The target is acyl-coenzyme A thioesterase THEM4 from Mycobacteroides.

Target sequence: MTGQFEVLPELEGGPGVIHGGVMAAIFDELQGVLGIVTQLVAVTAHLEVDYRKPIPVGATVDLACAVEGRVGRKLYTTASARIGDQLVASSQGIFVIIDPDAHYGEGAARTLGISP

Starting nanobody, numbered sequentially along the chain: QVQLVESGGGSVQAGGSLRLSCAASGTTFSKNAIGWFRQAPGKEREGVAALSGGFRLAYYADSVKGRFTVSLDNAKNTVYLQMNSLKPEDTALYYCAATRNTRGDWRNHRLYDYWGQGTQVTVSA

Folding the sequences together gives this model.
Amino acid sequence: MTGQFEVLPELEGGPGVIHGGVMAAIFDELQGVLGIVTQLVAVTAHLEVDYRKPIPVGATVDLACAVEGRVGRKLYTTASARIGDQLVASSQGIFVIIDPDAHYGEGAARTLGISP
Amino acid sequence: QVQLVESGGGSVQAGGSLRLSCAASGTTFSKNAIGWFRQAPGKEREGVAALSGGFRLAYYADSVKGRFTVSLDNAKNTVYLQMNSLKPEDTALYYCAATRNTRGDWRNHRLYDYWGQGTQVTVSA
Repeated sequence: MTGQFEVLPELEGGPGVIHGGVMAAIFDELQGVLGIVTQLVAVTAHLEVDYRKPIPVGATVDLACAVEGRVGRKLYTTASARIGDQLVASSQGIFVIIDPDAHYGEGAARTLGISP
Repeated sequence: QVQLVESGGGSVQAGGSLRLSCAASGTTFSKNAIGWFRQAPGKEREGVAALSGGFRLAYYADSVKGRFTVSLDNAKNTVYLQMNSLKPEDTALYYCAATRNTRGDWRNHRLYDYWGQGTQVTVSA
């Protein structure tokens, strides 16, 4: 799966570059979508981020992610962030499959577009 | 009342470009997931591109990745679809759609509450 975002000024951390915590949250959101598009709801159990190069405000960042494997209720995911051909950050995640209605409350599966 | 109005459709030769616009009233796109969908005659409606989630990540169907770019102008409350390197296979009626449900599957047209009337894109060989 692929995605993209522009580094808006509101996402700045250090002068002229994306906040490292914001980049991590973007990776969390991106990898979390992998569950929903496969009709699974999973919550973050573990997230690793490798920051390789500065990501300037105003840059367009290309994202890619994939499920690498599943062991029981655990989804193992990866993601990358590129500016052009340059790898600027990467991530690995572990997401735990849950029952959305038990975890979030009645109707949550329907709200997320997951068939009962 | 929420209204979405698409514009920018037309006829182009293969390899050409078009920019579609979708202006909203009665809601702000900044609080919505926004999707572009298309439907060719005799085909099912399919998701093309979306801005979704808390960070408004842009998502693309594999068939359009690298050729299409979705963007949002908050000041104009308008979403755009820049379509480059157009192919005859891109010929369809293009719709913009919006939902306050920013956590669902962006490809699922049933989750979108508001729809435009559509704008025709025709790409000749």

Every structure and every effect on stability described here is computed, not measured.

What happens when the binder's phenylalanine 55 changes to tyrosine, alanine 58 to aspartate and arginine 103 to glycine? The variant is predicted to destabilize the complex greatly, so the starting design remains the baseline. Phe55, in CDR2, originally rests against the target's helical Val22, Ala25, Ile26 and Glu29. A hydroxyl may suit that largely nonpolar patch poorly, but with three mutations and no reliable placement of the binder, the cause stays open.

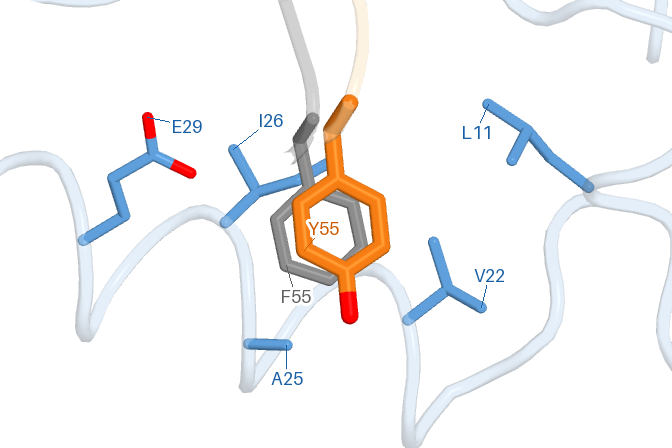
Phenylalanine 55 to tyrosine, with the old side chain gray, the new one orange, and target residues including Val22, Ala25, Ile26 and Glu29 blue. In every panel, a dashed line is a polar contact in that particular model; a bond that most other predictions lack is treated as absent in the text.

How about leucine 57 to isoleucine, alanine 58 to arginine and threonine 102 to leucine? Together they are predicted to stabilize the complex, and all enter the baseline. Ile57 keeps the target's Ile26, Glu29 and Leu63 as neighbors, trading Phe5 and Leu30 for Gly3. Arg58 retains the backbone pairing with target Gln4 and adds packing and another hydrogen bond there. Position 102 has no lasting contact either way, so the CDR2 mutations are the likelier contributors.

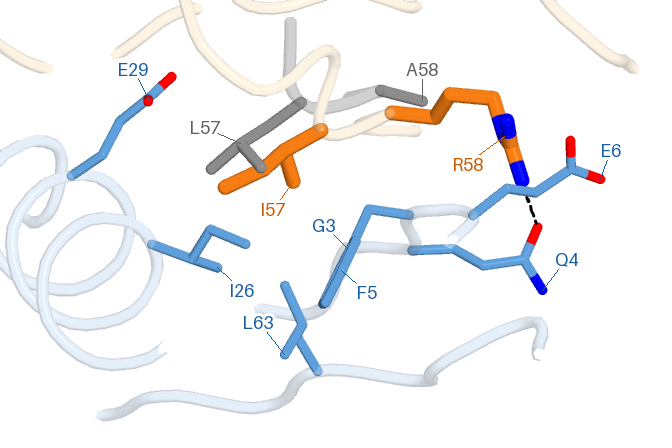
Leucine 57 to isoleucine and alanine 58 to arginine, with target Gly3, Gln4, Glu6, Ile26, Glu29 and Leu63.

What does tyrosine 59 to leucine do? It is predicted to stabilize the complex and is carried forward. Tyr59 lies against the target's Met1 and Gly3, whereas Leu59 touches Met1 and Leu34. The binder's Ser52 also reaches Leu34, and its Gly54 and Phe55 backbones gain hydrogen bonds to target Glu29. The smaller aliphatic side chain may let CDR2 settle against the helix.

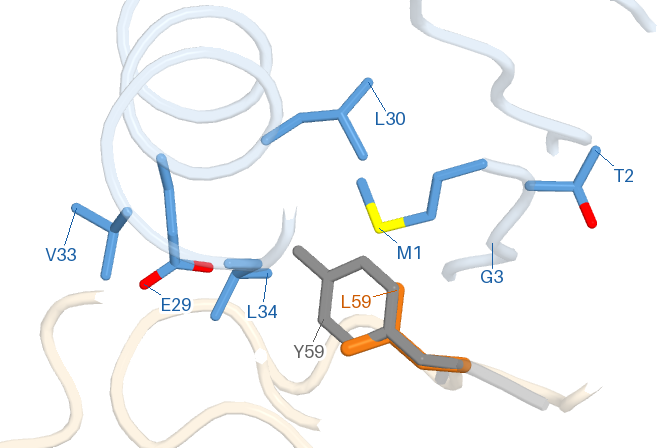
Tyrosine 59 to leucine, with target Met1, Gly3, Glu29 and Leu34.

Where do arginine 58 to tyrosine and leucine 59 to glutamine lead? The prediction is a destabilized complex, and the baseline stands. Tyr58 keeps backbone pairing and packing with target Gln4 but loses arginine's extra hydrogen bond and its contact with Glu6. Gln59 only grazes the target's first residues, and the binder shifts. Removing a positive charge near Glu6 may be part of the cost.

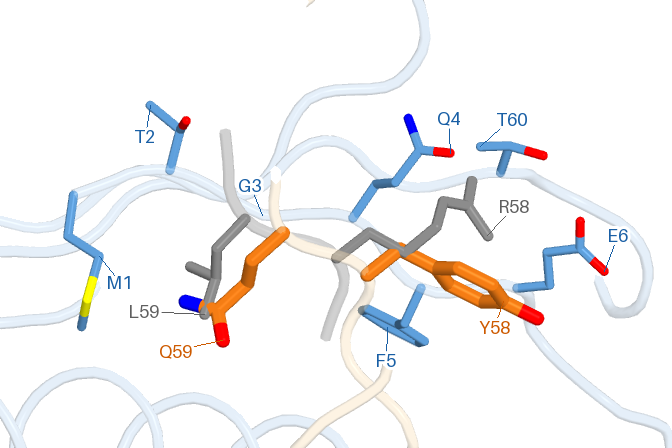
Arginine 58 to tyrosine and leucine 59 to glutamine, with target Met1, Gln4 and Glu6.

What follows from glycine 54 to arginine, aspartate 105 to glycine and tryptophan 106 to phenylalanine? This combination is predicted to destabilize the complex and is dropped. Phe106 gains firmer contact with target Met1, but Gly105 gives up target Thr38, and the backbones at binder positions 54 and 55 lose their hydrogen bonds to Glu29. Disturbing that CDR2 turn is one plausible cause.

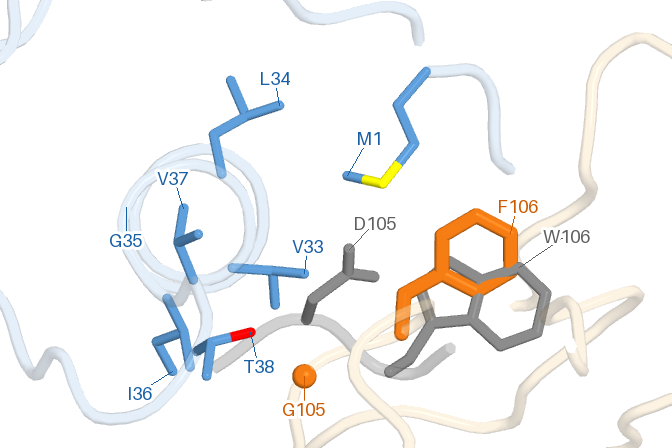
Aspartate 105 to glycine and tryptophan 106 to phenylalanine, with target Met1, Leu34, Ile36 and Thr38.

And leucine 59 to glutamine alone? Predicted stability is essentially unchanged, and Leu59 stays. Glutamine exchanges packing against target Met1 and Leu34 for a hydrogen bond to the Thr2 backbone. CDR2 loses some bonds to target Glu29 while CDR3 gains others to Gly113 and Ser115, which may balance out. This points to Tyr58 as the likelier liability in the earlier pair.

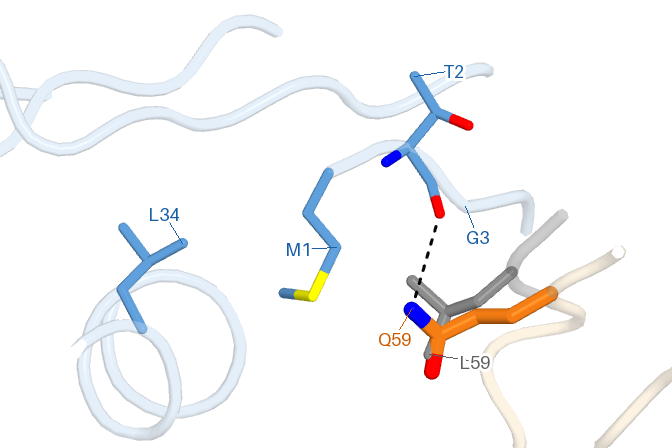
Leucine 59 to glutamine, with target Met1, Thr2, Gly3 and Leu34.

How does the complex respond to glycine 104 to phenylalanine, in CDR3? The mutation is predicted to destabilize it, so glycine remains. Gly104 forms a backbone-to-backbone hydrogen bond with target Val33, while Phe104 merely brushes Val33 and Ile36. Having no side chain probably allows a close approach that a ring obstructs.

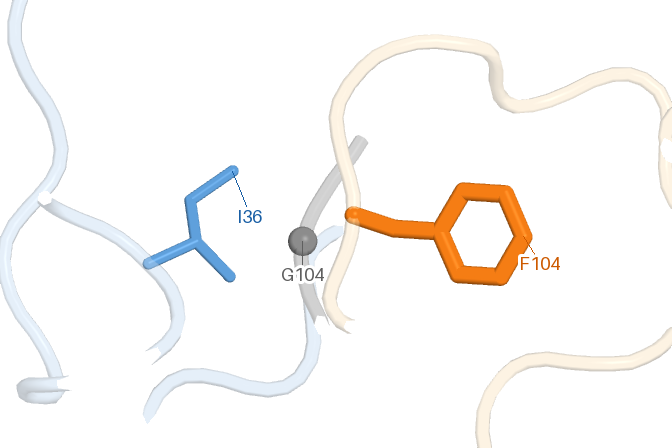
Glycine 104 to phenylalanine near target Ile36, with the old binder overlaid on the new pose.

What if isoleucine 57 and aspartate 105 both change to tryptophan? The pair is predicted to destabilize the complex and is not kept. Trp57 hydrogen-bonds to target Glu29 and touches Leu30 and Val33, but loses Gly3, Leu34 and Leu63. Trp105 finds no steady partner, and the binder docks differently. An indole may be too large for the space isoleucine fills.

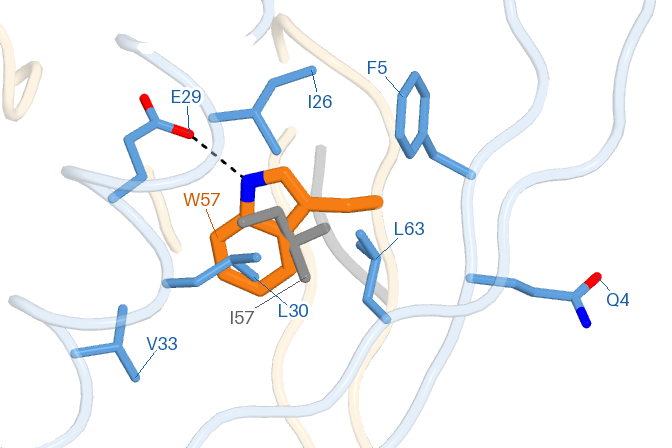
Isoleucine 57 to tryptophan, with target Glu29, Leu30, Val33 and Leu63.

Does it matter if isoleucine 57 goes back to leucine? The reversal is predicted to destabilize the complex sharply, so Ile57 stays. Leucine keeps target Leu63 but turns toward Phe5 and Ile26, leaving Gly3, Glu29, Leu30 and Leu34. The binder's Gly54 and Gly104 also lose their backbone hydrogen bonds. Since these side chains are isomers, shape seems decisive: branching next to the backbone may seat both loops better.

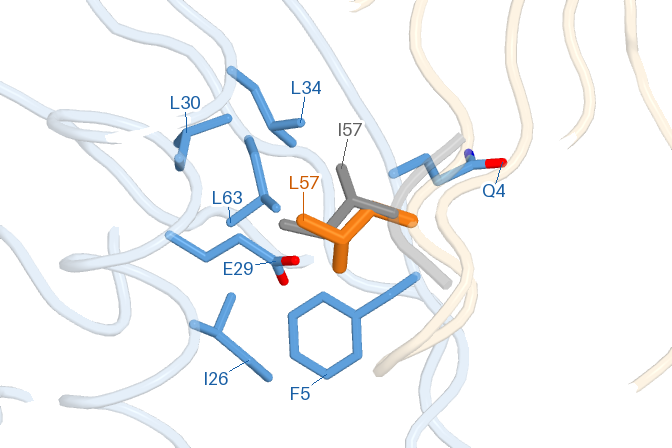
Isoleucine 57 to leucine, with target Phe5, Ile26, Leu30, Leu34 and Leu63.

What comes of arginine 56 to asparagine, leucine 102 to phenylalanine and aspartate 105 to glutamine? A large destabilization is predicted, leaving the baseline as it is. Beforehand, Arg56 skims target Gln4 and Phe5, Leu102 skims Val33 and Leu34, and Asp105 rests on Thr38. The variant cannot be placed reliably, and those modest contacts do not explain so large a loss.

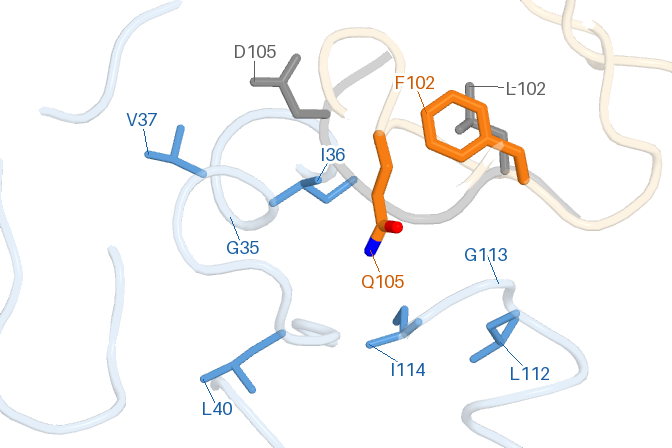
Aspartate 105 to glutamine and leucine 102 to phenylalanine, with target Ile36, Val37, Leu40 and Leu112.

How do arginine 107 to glutamine and asparagine 108 to aspartate fare? They are predicted to stabilize the complex, and both join the baseline. Arg107 has no lasting contact in the preceding baseline, Asn108 only grazes target Thr38 and Gln39, and neither replacement holds on to the target. The binder's Arg103, however, gains a hydrogen bond to the backbone of target Gly32. The benefit may be indirect, through the shape or charge of CDR3.

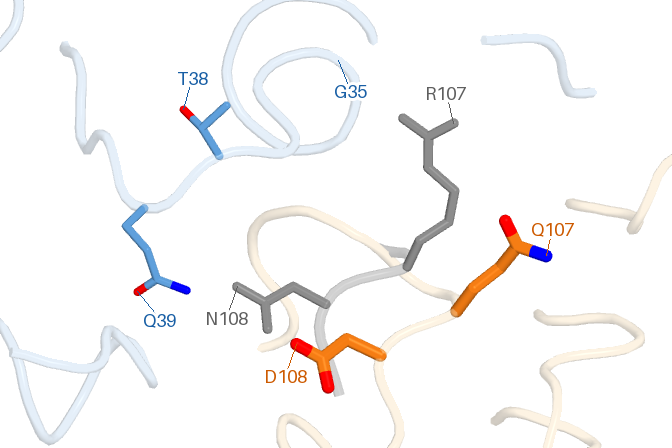
Arginine 107 to glutamine and asparagine 108 to aspartate, with target Gly35, Thr38 and Gln39.

What about isoleucine 57 to leucine with arginine 58 to glycine and aspartate 105 to tryptophan? This variant is predicted to destabilize the complex severely and is set aside. It removes Ile57's fit, Arg58's salt bridge to target Glu6 and the aspartate resting on target Val37, and no dependable arrangement emerges. Leu57 is costly alone in an earlier variant, so it probably contributes here.

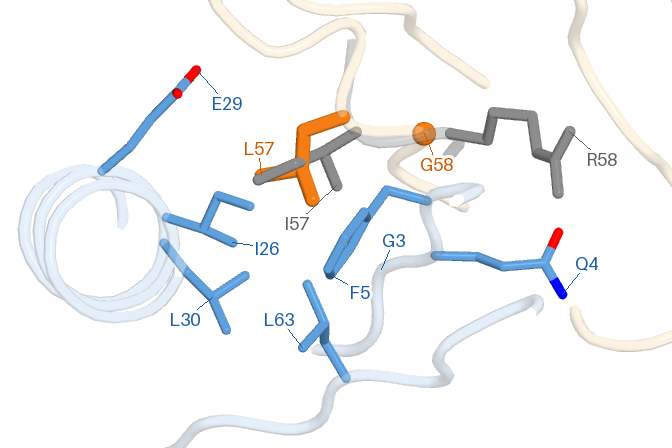
Isoleucine 57 to leucine and arginine 58 to glycine, with target Gln4, Phe5, Glu29, Leu30 and Leu63.

Which way does glycine 54 to isoleucine move things? It is predicted to destabilize the complex, and Gly54 is retained. Glycine's backbone hydrogen bond to target Glu29 gives way to a glancing contact, and the binder's Ser52 and Phe55 lose their bonds to the same residue. Fresh packing against target Leu11 and Leu34 apparently cannot compensate. The Arg54 variant loses these bonds too, suggesting that the turn needs glycine's small size or backbone freedom.

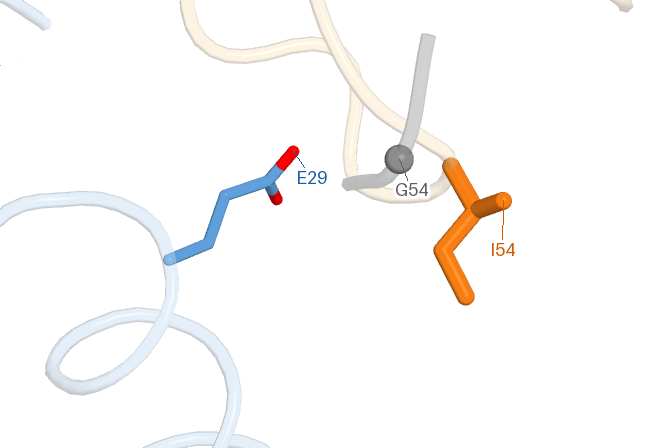
Glycine 54 to isoleucine, with target Glu29.

What is the effect of asparagine 101 to valine? The complex is predicted to be destabilized, so Asn101 stays. Asparagine lightly touches target Thr111 and Leu112, while valine packs more firmly against Leu112. Yet the bond from the binder's Arg103 to target Gly32 disappears, so the local gain may come at the expense of the loop's overall fit.

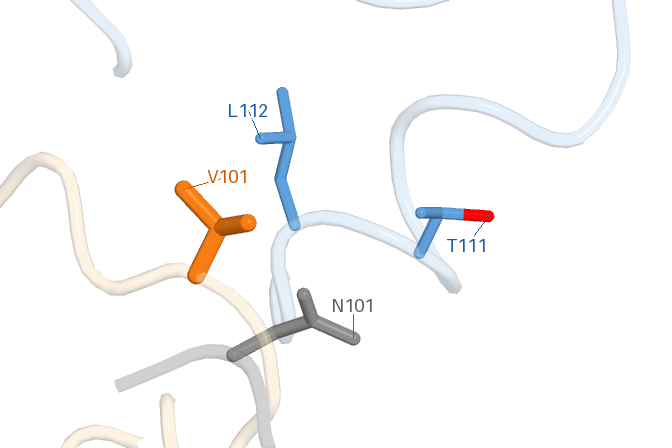
Asparagine 101 to valine, with target Thr111 and Leu112.

What happens with phenylalanine 55 to leucine and arginine 56 to leucine? They are predicted to destabilize the complex greatly, and neither is adopted. Phe55 lies against target Ala25 and Ile26 and bonds through its backbone to Glu29, whereas Leu55 makes no lasting contact and the binder shifts. Position 56 only brushes target Gln4 and Phe5 in either form, making loss of the ring the likelier cause.

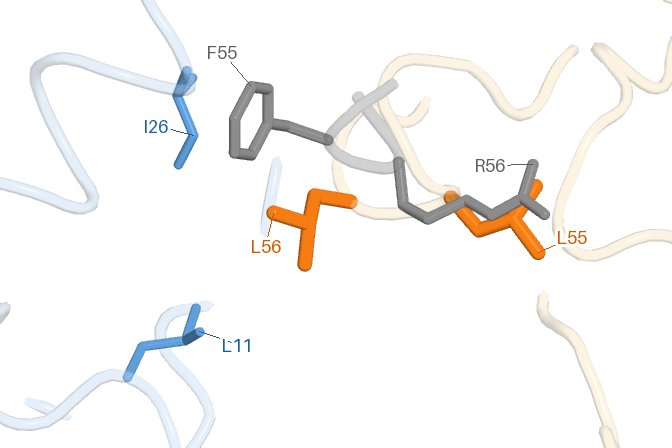
Phenylalanine 55 to leucine and arginine 56 to leucine near target Leu11 and Ile26, with the old binder overlaid on the new pose.

The best design overall carries Ile57, Arg58, Leu59, Leu102, Gln107 and Asp108. It is predicted to form a far more stable complex than the starting nanobody, with moderate confidence in the modelled interface.

Final sequence: QVQLVESGGGSVQAGGSLRLSCAASGTTFSKNAIGWFRQAPGKEREGVAALSGGFRIRLYADSVKGRFTVSLDNAKNTVYLQMNSLKPEDTALYYCAATRNLRGDWQDHRLYDYWGQGTQVTVSA

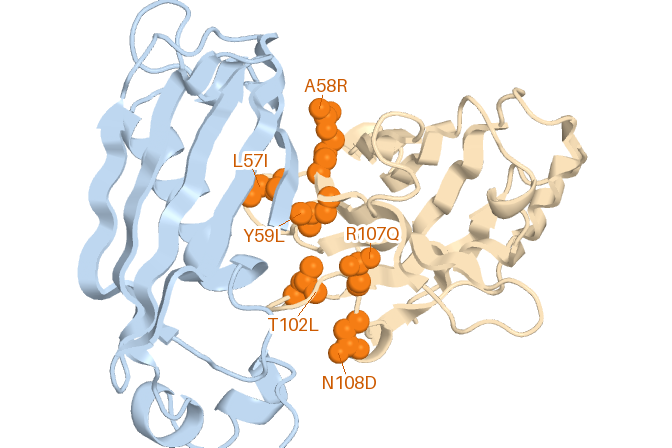
The whole final complex, with the target pale blue, the binder pale orange and the side chains that differ from the start as orange spheres.

So what does this target want from a binder? The predictions favor a CDR2 that surrounds target Glu29 with hydrogen bonds, from Ser52 and the backbones of Gly54 and Phe55. They favor beta-branched isoleucine at 57, spanning the target's helix and strands. Phenylalanine at 55, against target Ala25 and Ile26, and arginine at 58, beside Gln4 and Glu6, also appear preferred, though neither is tested alone. Position 59 is more tolerant, with leucine ahead of tyrosine and about level with glutamine.

In CDR3, the predictions favor Arg103 and Gly104 bonding to the target backbone at Gly32 and Val33, with the Gln107 and Asp108 pair perhaps helping indirectly. Asp105 is worth keeping provisionally, since every variant replacing it fares worse but also carries other mutations. The predictions argue against bulk at glycines 54 and 104, leucine and probably tryptophan at 57, and new hydrophobic contacts that come at the cost of the loops' hydrogen bonds.